Q: The target is DNA polymerase IV from Lactobacillus helveticus: MNKQNLLPQNDIHRRIIHLDMDAFYASVETQRNPELKNKALVIGQDPRNNGGHGVVATCNYVARKYGVHSAMPAIKAVKLIPKSELVFVRPDFKKYRSVSAKIHSFMHEITDKVESIALDEAYLDVTHNKLGQNLAVQLAIGLQRRIRTELGLNSSFGVSYNKFLAKMGSEYAKPFGRTVILPYEAKQFLGMQKIEKFPGVGPKTQEQLHEMGIYTGADLQKVADFVLIKKFANCNNKLNTFG

The starting nanobody, numbered sequentially along its chain, is: DVQLVESGGGLVQAGGSLRVSCAASGRTFNINTYGWFRQAPGKEREFVAAIMVGSGSTYYADSVKGRFTISRDSAKNTVYLQMNSLKPEDTAVYYCAATRGVGLLSANLALLYIYWGQGTQVTVSS

The two are predicted to dock like this:
């Protein structure tokens, strides 16, 4: 590693959109049955009918307020959500793939440089685009509006000069949100973020960082400068390279 | 969803002061930024000030720096714009706006704000 390149340096002229659907499977099911809008909706098999088995595929924001999340044991979701509010709906992946294909067709009208991460998530490199728009944020807003108008679904986006910042931007903005992060805003933006929002920070790493008094990107930035003397010459930039 | 209601507009003499308020209600969780914009007759809507909820950081258009102060009362979920040393060119309809995202320098971009109030008229007489 060249010492002069210890700081993250990306092509600051790139324009990357991260587009992320808000609670995708749950939103599609709510379109099918609008009565689900105010229920705590969990996508998955009802464990009360299958011997207590299965996991949450996803859930809507009502369910998330009770602490339910993807990959959680479905029986735990039953314990967390009031019985009168809880609804399970089995996933219909054929439908979800069909809707995702329509979303991707909208993206390809903007650029051929589309990287799909999941049915509900993609990166677009719009540094050059098919629509002649100079502002990446205008392209992102147009896409968000089209998805809502033509498909009735909400999405969030982040716009920045690399994928890492664009993804953090969309996560910061959720739900139905819009974030733009300019190159020289990156350090301050990352400093505001809770440490568990950083890629590679799982529950154990989060706990270890919290025990060290590191709760935010700003805390991490201070500690990284302070700790490098004794710990790791070959690892000294791992936590400081965010994009 | 999110509703924003402005109040406190009115007529004031040049050199005077006025405070406008924006009461936020509904699903205000994860609102990260509140902003004030204004529109004078025959002019484009322009940025006035913004405040970030978490950090309390504030941003101002050059034309109002030193004269206007944006603040927020989290208990009342209300955003204020204190306008001092008012000039006739400050005459406009003042709009409160909110969004769940925004970059630091992008706080001045109206198109990033999702929720908008109805506006309150401020008139500064010479």
């Amino acid at each position: 590693m060249n010492k002069q390149n210890l700081l993250p340096q990306n092509d600051i002229h790139r324009r990357i959109i991260h587009l992320d659907m808000d609670a995708f499977y749950a939103s599609v099911e709510t379109q099918r049955n609008p009565e689900l809008k105010n229920k705590a909706l969990v996508i998955g098999q009802d464990p009360r009918n299958n011997g207590g088995h299965g996991v949450v595929a996803t859930c809507n924001y009502v369910a998330r307020k009770y602490g339910v999340h993807s990959a959680m044991p479905a029986i735990k979701a039953v314990k967390l959500i009031p019985k009168s509010e809880l609804v399970f709906v089995r996933p219909d992946f054929k439908k979800y793939r069909s809707v995702s294909a329509k979303i991707h067709s909208f993206m390809h009208e903007i650029t051929d440089k589309v990287e799909s991460i999941a049915l509900d998530e993609a990166y677009l490199d719009v540094t050059h685009n098919k629509l002649g728009q100079n502002l990446a944020v205008q392209l992102a807003i147009g896409l968000q509006r089209r998805i809502r108008t033509e498909l009735g679904l909400n999405s969030s986006f982040g716009v920045s000069y690399n994928k890492f910042l664009a993804k953090m931007g969309s996560e910061y903005a959720k739900p139905f949100g819009r974030t733009v992060i300019l190159p020289y805003e990156a350090k301050q933006f990352l400093g505001m973020q809770k440490i568990e929002k950083f890629p590679g920070v799982g529950p154990k790493t989060q706990e270890q960082l919290h025990e060290m008094g590191i709760y935010t990107g700003a805390d991490l930035q201070k500690v990284a400068d302070f700790v490098l003397i004794k710990k790791f010459a070959n690892c000294n930039n791992k936590l400081n390279t965010f994009g | 969803d999110v509703q924003l209601v402005e109040s406190g507009g009115g007529l004031v003499q040049a050199g005077g002061s006025l405070r406008v308020s924006c009461a936020a209600s509904g699903r205000t969780f994860n609102i990260n930024t509140y902003g004030w914009f204004r529109q004078a007759p025959g002019k484009e809507r322009e940025f006035v000030a913004a405040i970030m909820v978490g950090s309390g950081s504030t941003y101002y258009a050059d034309s109002v720096k030193g004269r206007f102060t944006i603040s927020r009362d989290s208990a009342k979920n209300t955003v204020y714009l204190q306008m001092n040393s008012l000039k006739p060119e400050d005459t406009a309809v003042y709009y409160c706006a909110a969004t769940r995202g925004v970059g630091l320098l992008s706080a001045n971009l109206a198109l990033l704000y999702i929720y908008w109030g109805q506006g309150t008229q401020v008139t500064v007489s010479s």

A: Every verdict on binding here comes from scoring the interface of a predicted structure, so neither structures nor outcomes are measured.

Q: What does Y113M, in the binder's CDR3, do?

A: It is expected to enhance affinity, and this mutant becomes the current lead. Tyrosine and methionine both only graze target R178, so the local contacts don't explain the gain. Elsewhere, binder V102 picks up target F189, while binder L105 and L111 stop packing against E185 and V137.

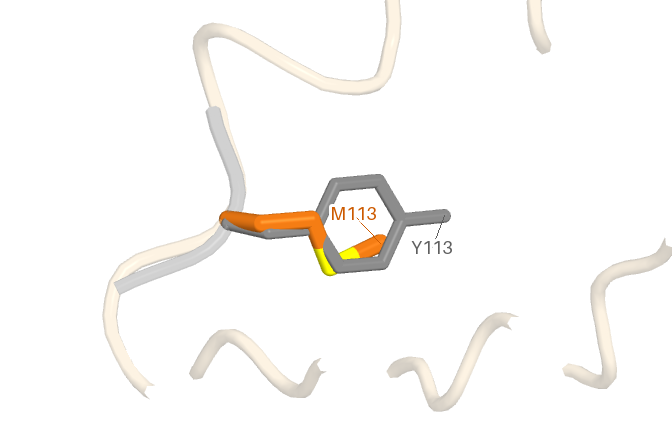
Y113M, with no target residue near enough to draw; close-ups show old side chains in gray, new ones in orange and target residues in blue. Here and below, any dashes link polar atoms that lie close in one sampled model; the text goes by what most predictions agree on, which may be fewer bonds.

Q: And R100P, L111I and I114T together, all in CDR3?

A: That mutant is far inferior by the score, with no reliable binding pose. In the lead, R100 rests against target A173 and P175, L111 against Q138 and I141, and I114 along F176 to R178. Proline may constrain the loop and threonine offers less nonpolar surface, but no swap can be singled out.

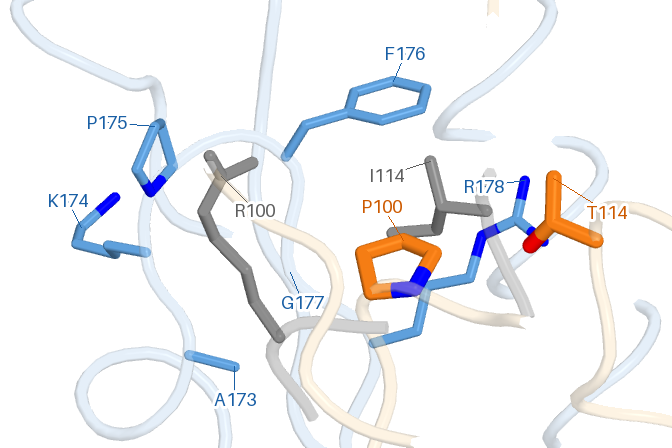
R100P and I114T beside target A173 to R178.

Q: What about G101S alone?

A: It is predicted to destabilize the complex severely. CDR3's G101 lightly touches target Y172, A173, R178 and T179, and with serine no convincing pose emerges. The site may lack room for a side chain, or need a backbone shape that favors glycine.

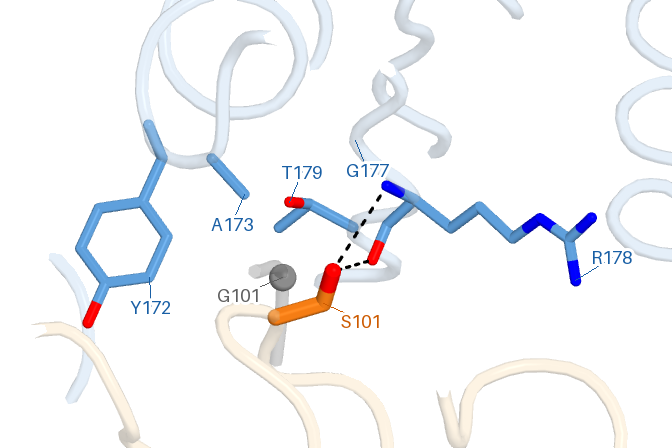
G101S among target Y172, A173, G177, R178 and T179.

Q: How does M52I in CDR2 fare with L104F in CDR3?

A: The pair is superior by the score and is carried forward. L104 packed against target E185 and Q188. Phenylalanine gives up a backbone hydrogen bond to E185 but keeps that packing and reaches F189 and M192, nonpolar helix residues that suit an aromatic ring. Meanwhile, position 52 loosens its contact with M192, and binder N30 loses a hydrogen bond to the K174 backbone. The ring plausibly drives the gain, though it is not tested alone.

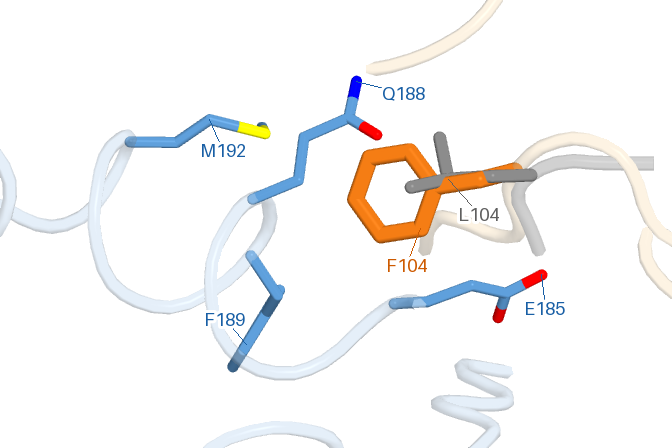
L104F with target E185, Q188, F189 and M192.

Q: What happens with R100N?

A: Affinity is expected to fall, so the lead stands. Asparagine keeps arginine's hydrogen bond to the target's P175 backbone and adds one to A173, but no longer packs on P175. Binder N108 gains target V137, yet CDR1 loses F29's packing on Y61 and P175 and N32's hydrogen bond to the Y172 backbone. Those losses may outweigh the gains.

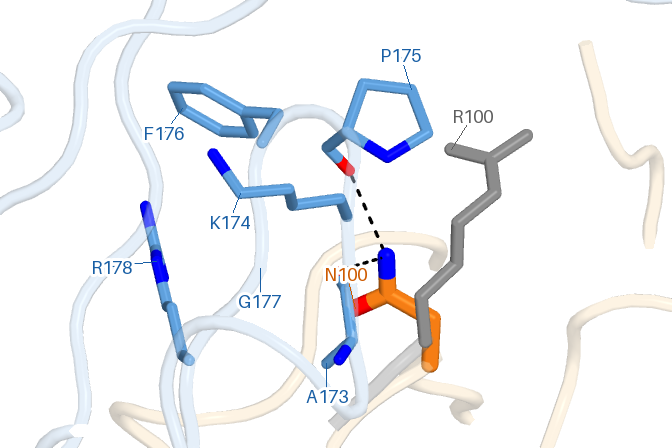
R100N beside target A173 to R178.

Q: Suppose R100N comes with G54S and I114L?

A: This combination is predicted to destabilize the complex greatly. In CDR2, S54 brushes target Y172, where glycine had no lasting contact. N100 holds only the P175 backbone, and L114 keeps F176 and R178 but drops G177. Binder Y59 gains packing on Q188, but the same CDR1 contacts disappear as with R100N alone.

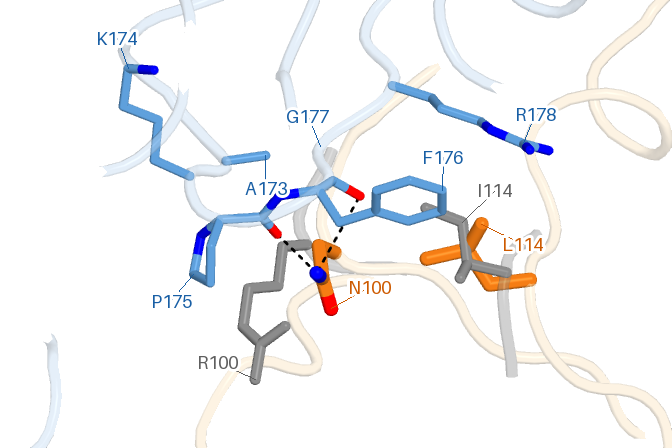
R100N and I114L along target A173 to R178.

Q: What of G103A, L111V and Y115R in CDR3?

A: By the score, they are much inferior to the current lead. A103 adds a faint touch of target E185 to that of V180, V111 trades Q138 for V137, and R115 loses tyrosine's slight contact with F176. Binder L105 gains a backbone hydrogen bond to E185, but F29 and N32 shed the same contacts again. CDR1 thus seems sensitive to changes in the neighboring loop.

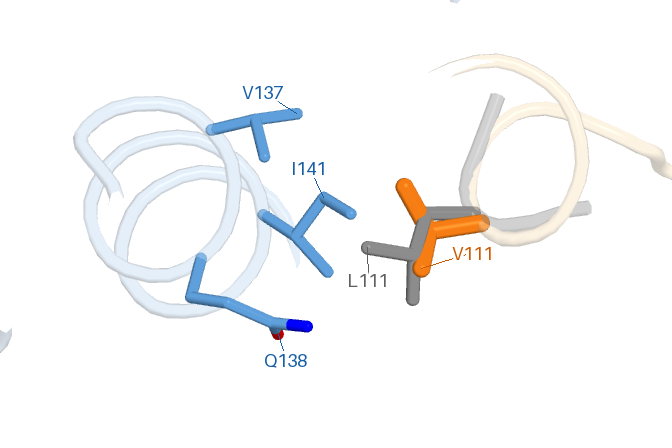
L111V near target V137, Q138 and I141.

Q: And G101W?

A: It is expected to reduce affinity sharply, leaving no dependable pose. Glycine sits close to target Y172, A173, R178 and T179, where tryptophan's bulk is unlikely to fit. Since small serine also fares badly, the absence of a side chain seems to be what matters.

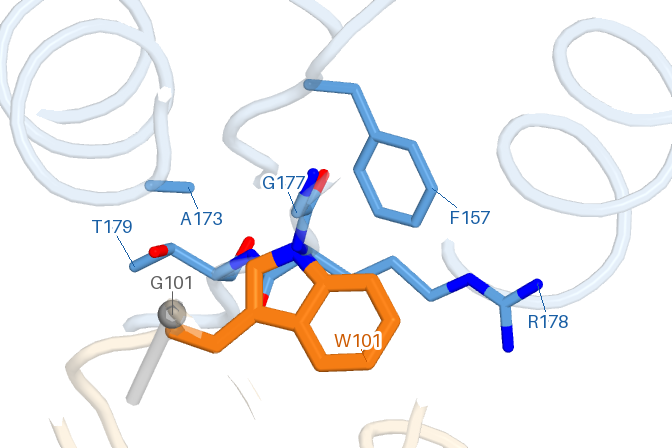
G101W laid onto the earlier design's pose, with target F157, A173, G177, R178 and T179.

Q: How do G103A, L105D and I114L do together?

A: They are predicted to stabilize the complex, and all join the lead. L105 only skimmed target E185, whereas D105 packs on L182 and hydrogen-bonds to E185 through its backbone. A103 still just grazes V180, and L114 keeps F176 and R178. Binder N30, R100 and F104 gain contacts with target P175, F176 and I181 respectively, while F29 leaves Y61 and P175, and Y59 loses a hydrogen bond to Q188. G103A and I114L each appeared in poorer mutants, which points tentatively to D105 or to the combination.

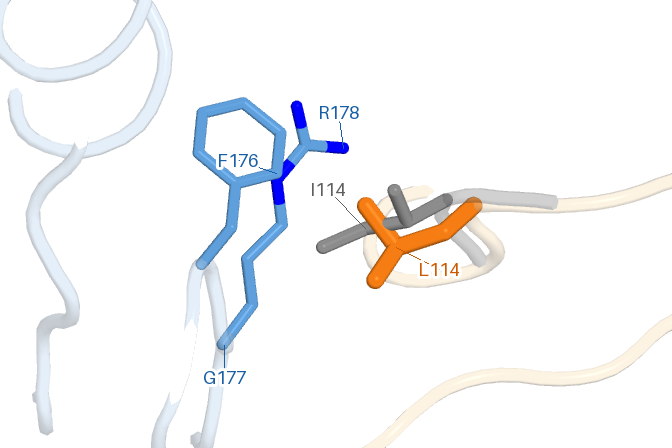
I114L against target F176, G177 and R178.

Q: What comes of I52L, L111P and L112R?

A: A large reduction in affinity is expected, and the binder docks differently. L52 loses target M192. Proline has no backbone NH, and P111 gives up leucine's backbone hydrogen bond to R178 and its packing on Q138, meeting L135 instead. L112 lay along the target's R178 to V180 strand, while R112 moves to L182 and forms a salt bridge with E185. That bridge apparently cannot make up for leaving the strand.

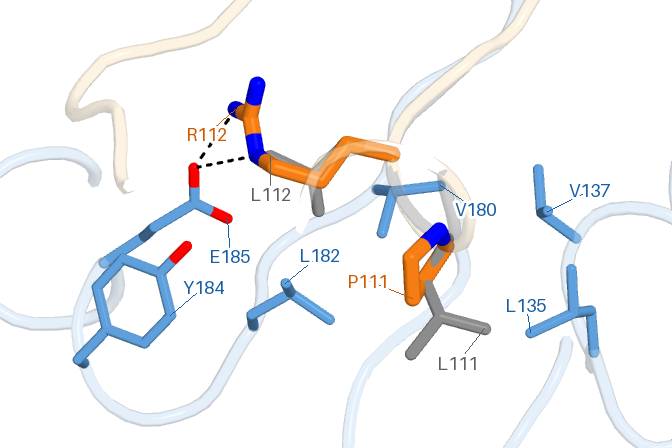
L112R and L111P, with the old binder laid onto the new pose, near target L135, V137, V180, L182 and E185.

Q: And I52L paired with L114R?

A: The mutant is markedly inferior by the score. L52 packs on target M192 as isoleucine did, but R114 keeps only F176 and loses R178, perhaps because like charges repel. Binder Y59 regains its hydrogen bond to Q188, while N30 lets go of P175 and N32 of Y172.

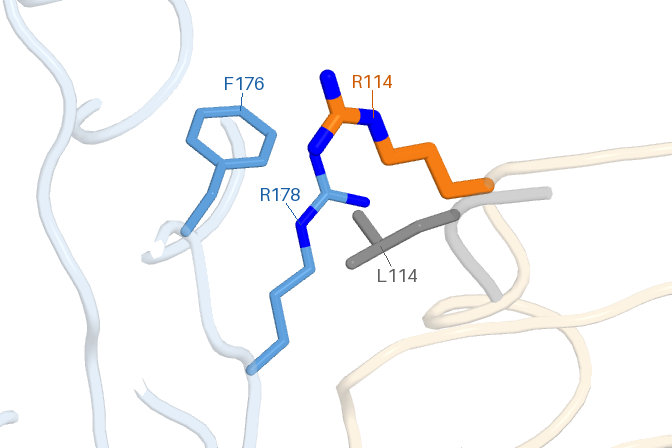
L114R beside target F176 and R178.

Q: What does R100N do alongside M113E?

A: Together they are predicted to destabilize the complex substantially. Where methionine hardly met the target, E113 forms salt bridges with R145 and R178, and binder L111 and L112 also gain contacts. However, N100 keeps only the hydrogen bond to the F176 backbone, losing P175. Binder N32 leaves Y172, and V102 loses its backbone hydrogen bond to T179. Again, new charge pairs do not seem to offset lost backbone bonds.

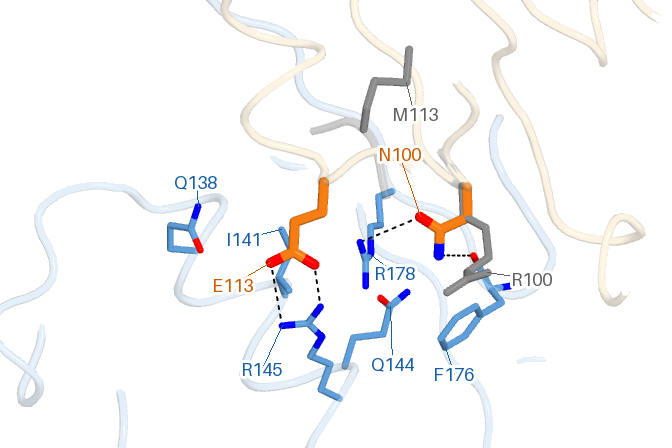
R100N and M113E, with the old binder laid onto the new pose, near target R145, F176 and R178.

Q: What about N32K, R100N and A107R?

A: This trio is expected to enhance affinity and becomes the current lead. In CDR1, K32 packs on target Y172 and hydrogen-bonds to its backbone, as asparagine did. N100 keeps both of arginine's backbone partners, P175 and F176, though not the packing on P175. Neither residue at CDR3's position 107 contacts the target steadily, so the contacts don't explain the gain. Still, the earlier R100N mutants all lost the Y172 hydrogen bond, and lysine's longer reach may preserve it.

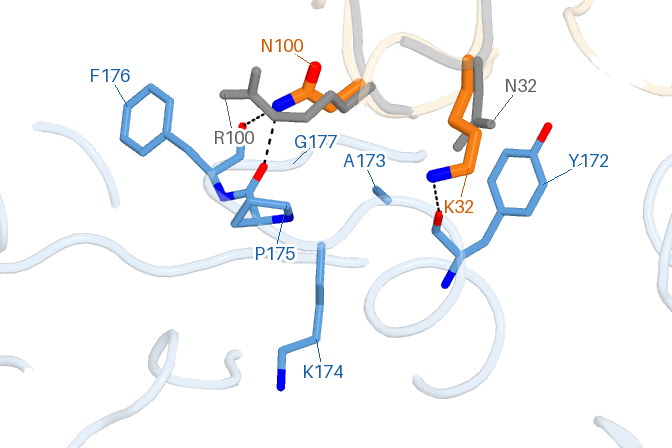
R100N and N32K along target Y172 to G177.

Q: And N30F with N100L?

A: The score rates this mutant far inferior. In CDR1, F30 packs on target P175 just as asparagine did. Leucine's side chain cannot form hydrogen bonds, and L100 merely brushes A173 and P175 to G177. Losing the bonds to the P175 and F176 backbone is the likelier cause, though the swaps are not separated.

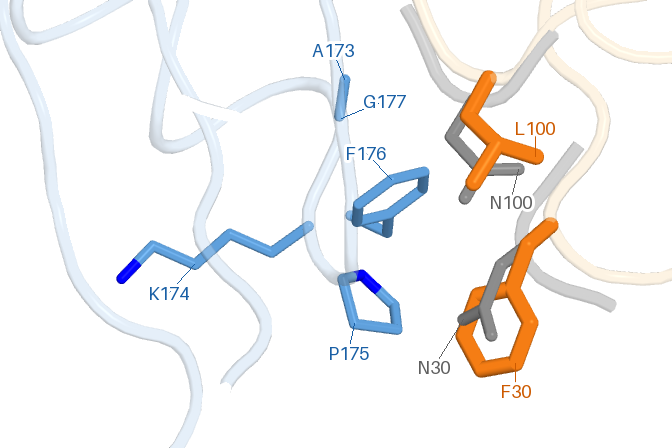
N100L and N30F by target A173 to G177.

Q: How about G101D, F104Y and N108Y in CDR3?

A: They are predicted to destabilize the complex heavily, and no trustworthy pose remains. In the lead, F104 nestles among target I181, E185, Q188, F189 and M192, and N108 rests on V180. Either tyrosine might crowd its site, but the serine and tryptophan results suggest that replacing G101 could be enough.

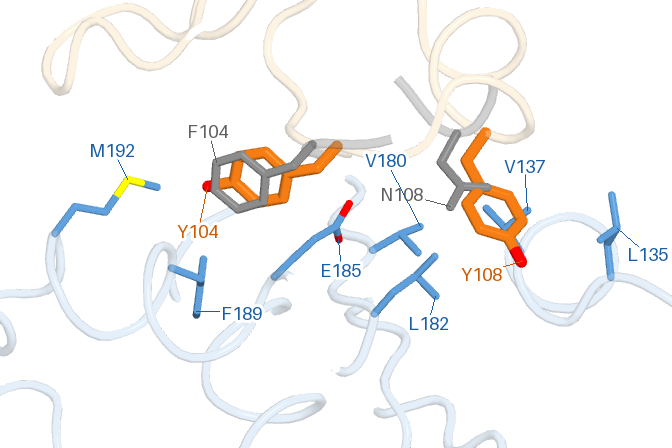
F104Y and N108Y near target V180, L182, E185, F189 and M192.

Q: Which design is best overall?

A: The lead carrying N32K, M52I, R100N, G103A, L104F, L105D, A107R, Y113M and I114L. It is far superior to the start by the score, and its interface is predicted with confidence.

Its sequence is: DVQLVESGGGLVQAGGSLRVSCAASGRTFNIKTYGWFRQAPGKEREFVAAIIVGSGSTYYADSVKGRFTISRDSAKNTVYLQMNSLKPEDTAVYYCAATNGVAFDSRNLALLMLYWGQGTQVTVSS

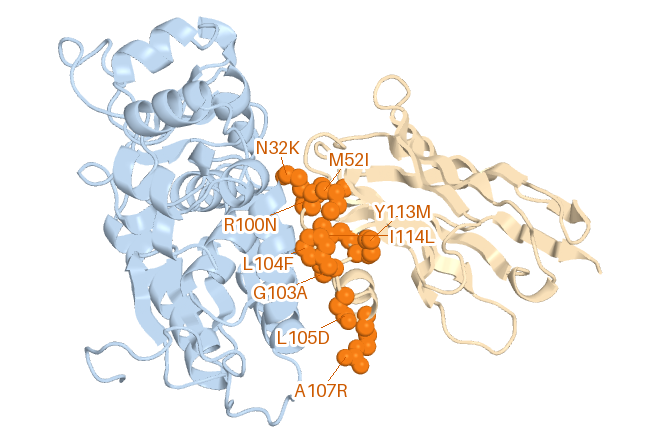
The whole final complex, with the target pale blue, the binder pale orange and side chains that differ from the start as orange spheres.

Q: What does this target want from a binder?

A: The predictions favor a CDR3 fitted along the target's R178 to V180 strand, held by backbone hydrogen bonds from V102 and L111, with glycine at 101. They favor nonpolar side chains around it: F104 against target I181, F189 and M192, I52 on M192, L112 on F157 and the strand, and L114 on F176 and R178.

Polar groups are favored where the target offers backbone partners. Binder N100 bonds to P175 and F176, in a design where K32 holds Y172. Nearby, N30 packs on P175, while D105 sits by L182 and E185.

The predictions argue against any side chain at 101 and against disturbing CDR1's hold on Y172. Less certainly, since these swaps came in groups, they disfavor proline at 100 or 111, leucine at 100, arginine at 112 or 114, and salt bridges gained at the expense of backbone bonds.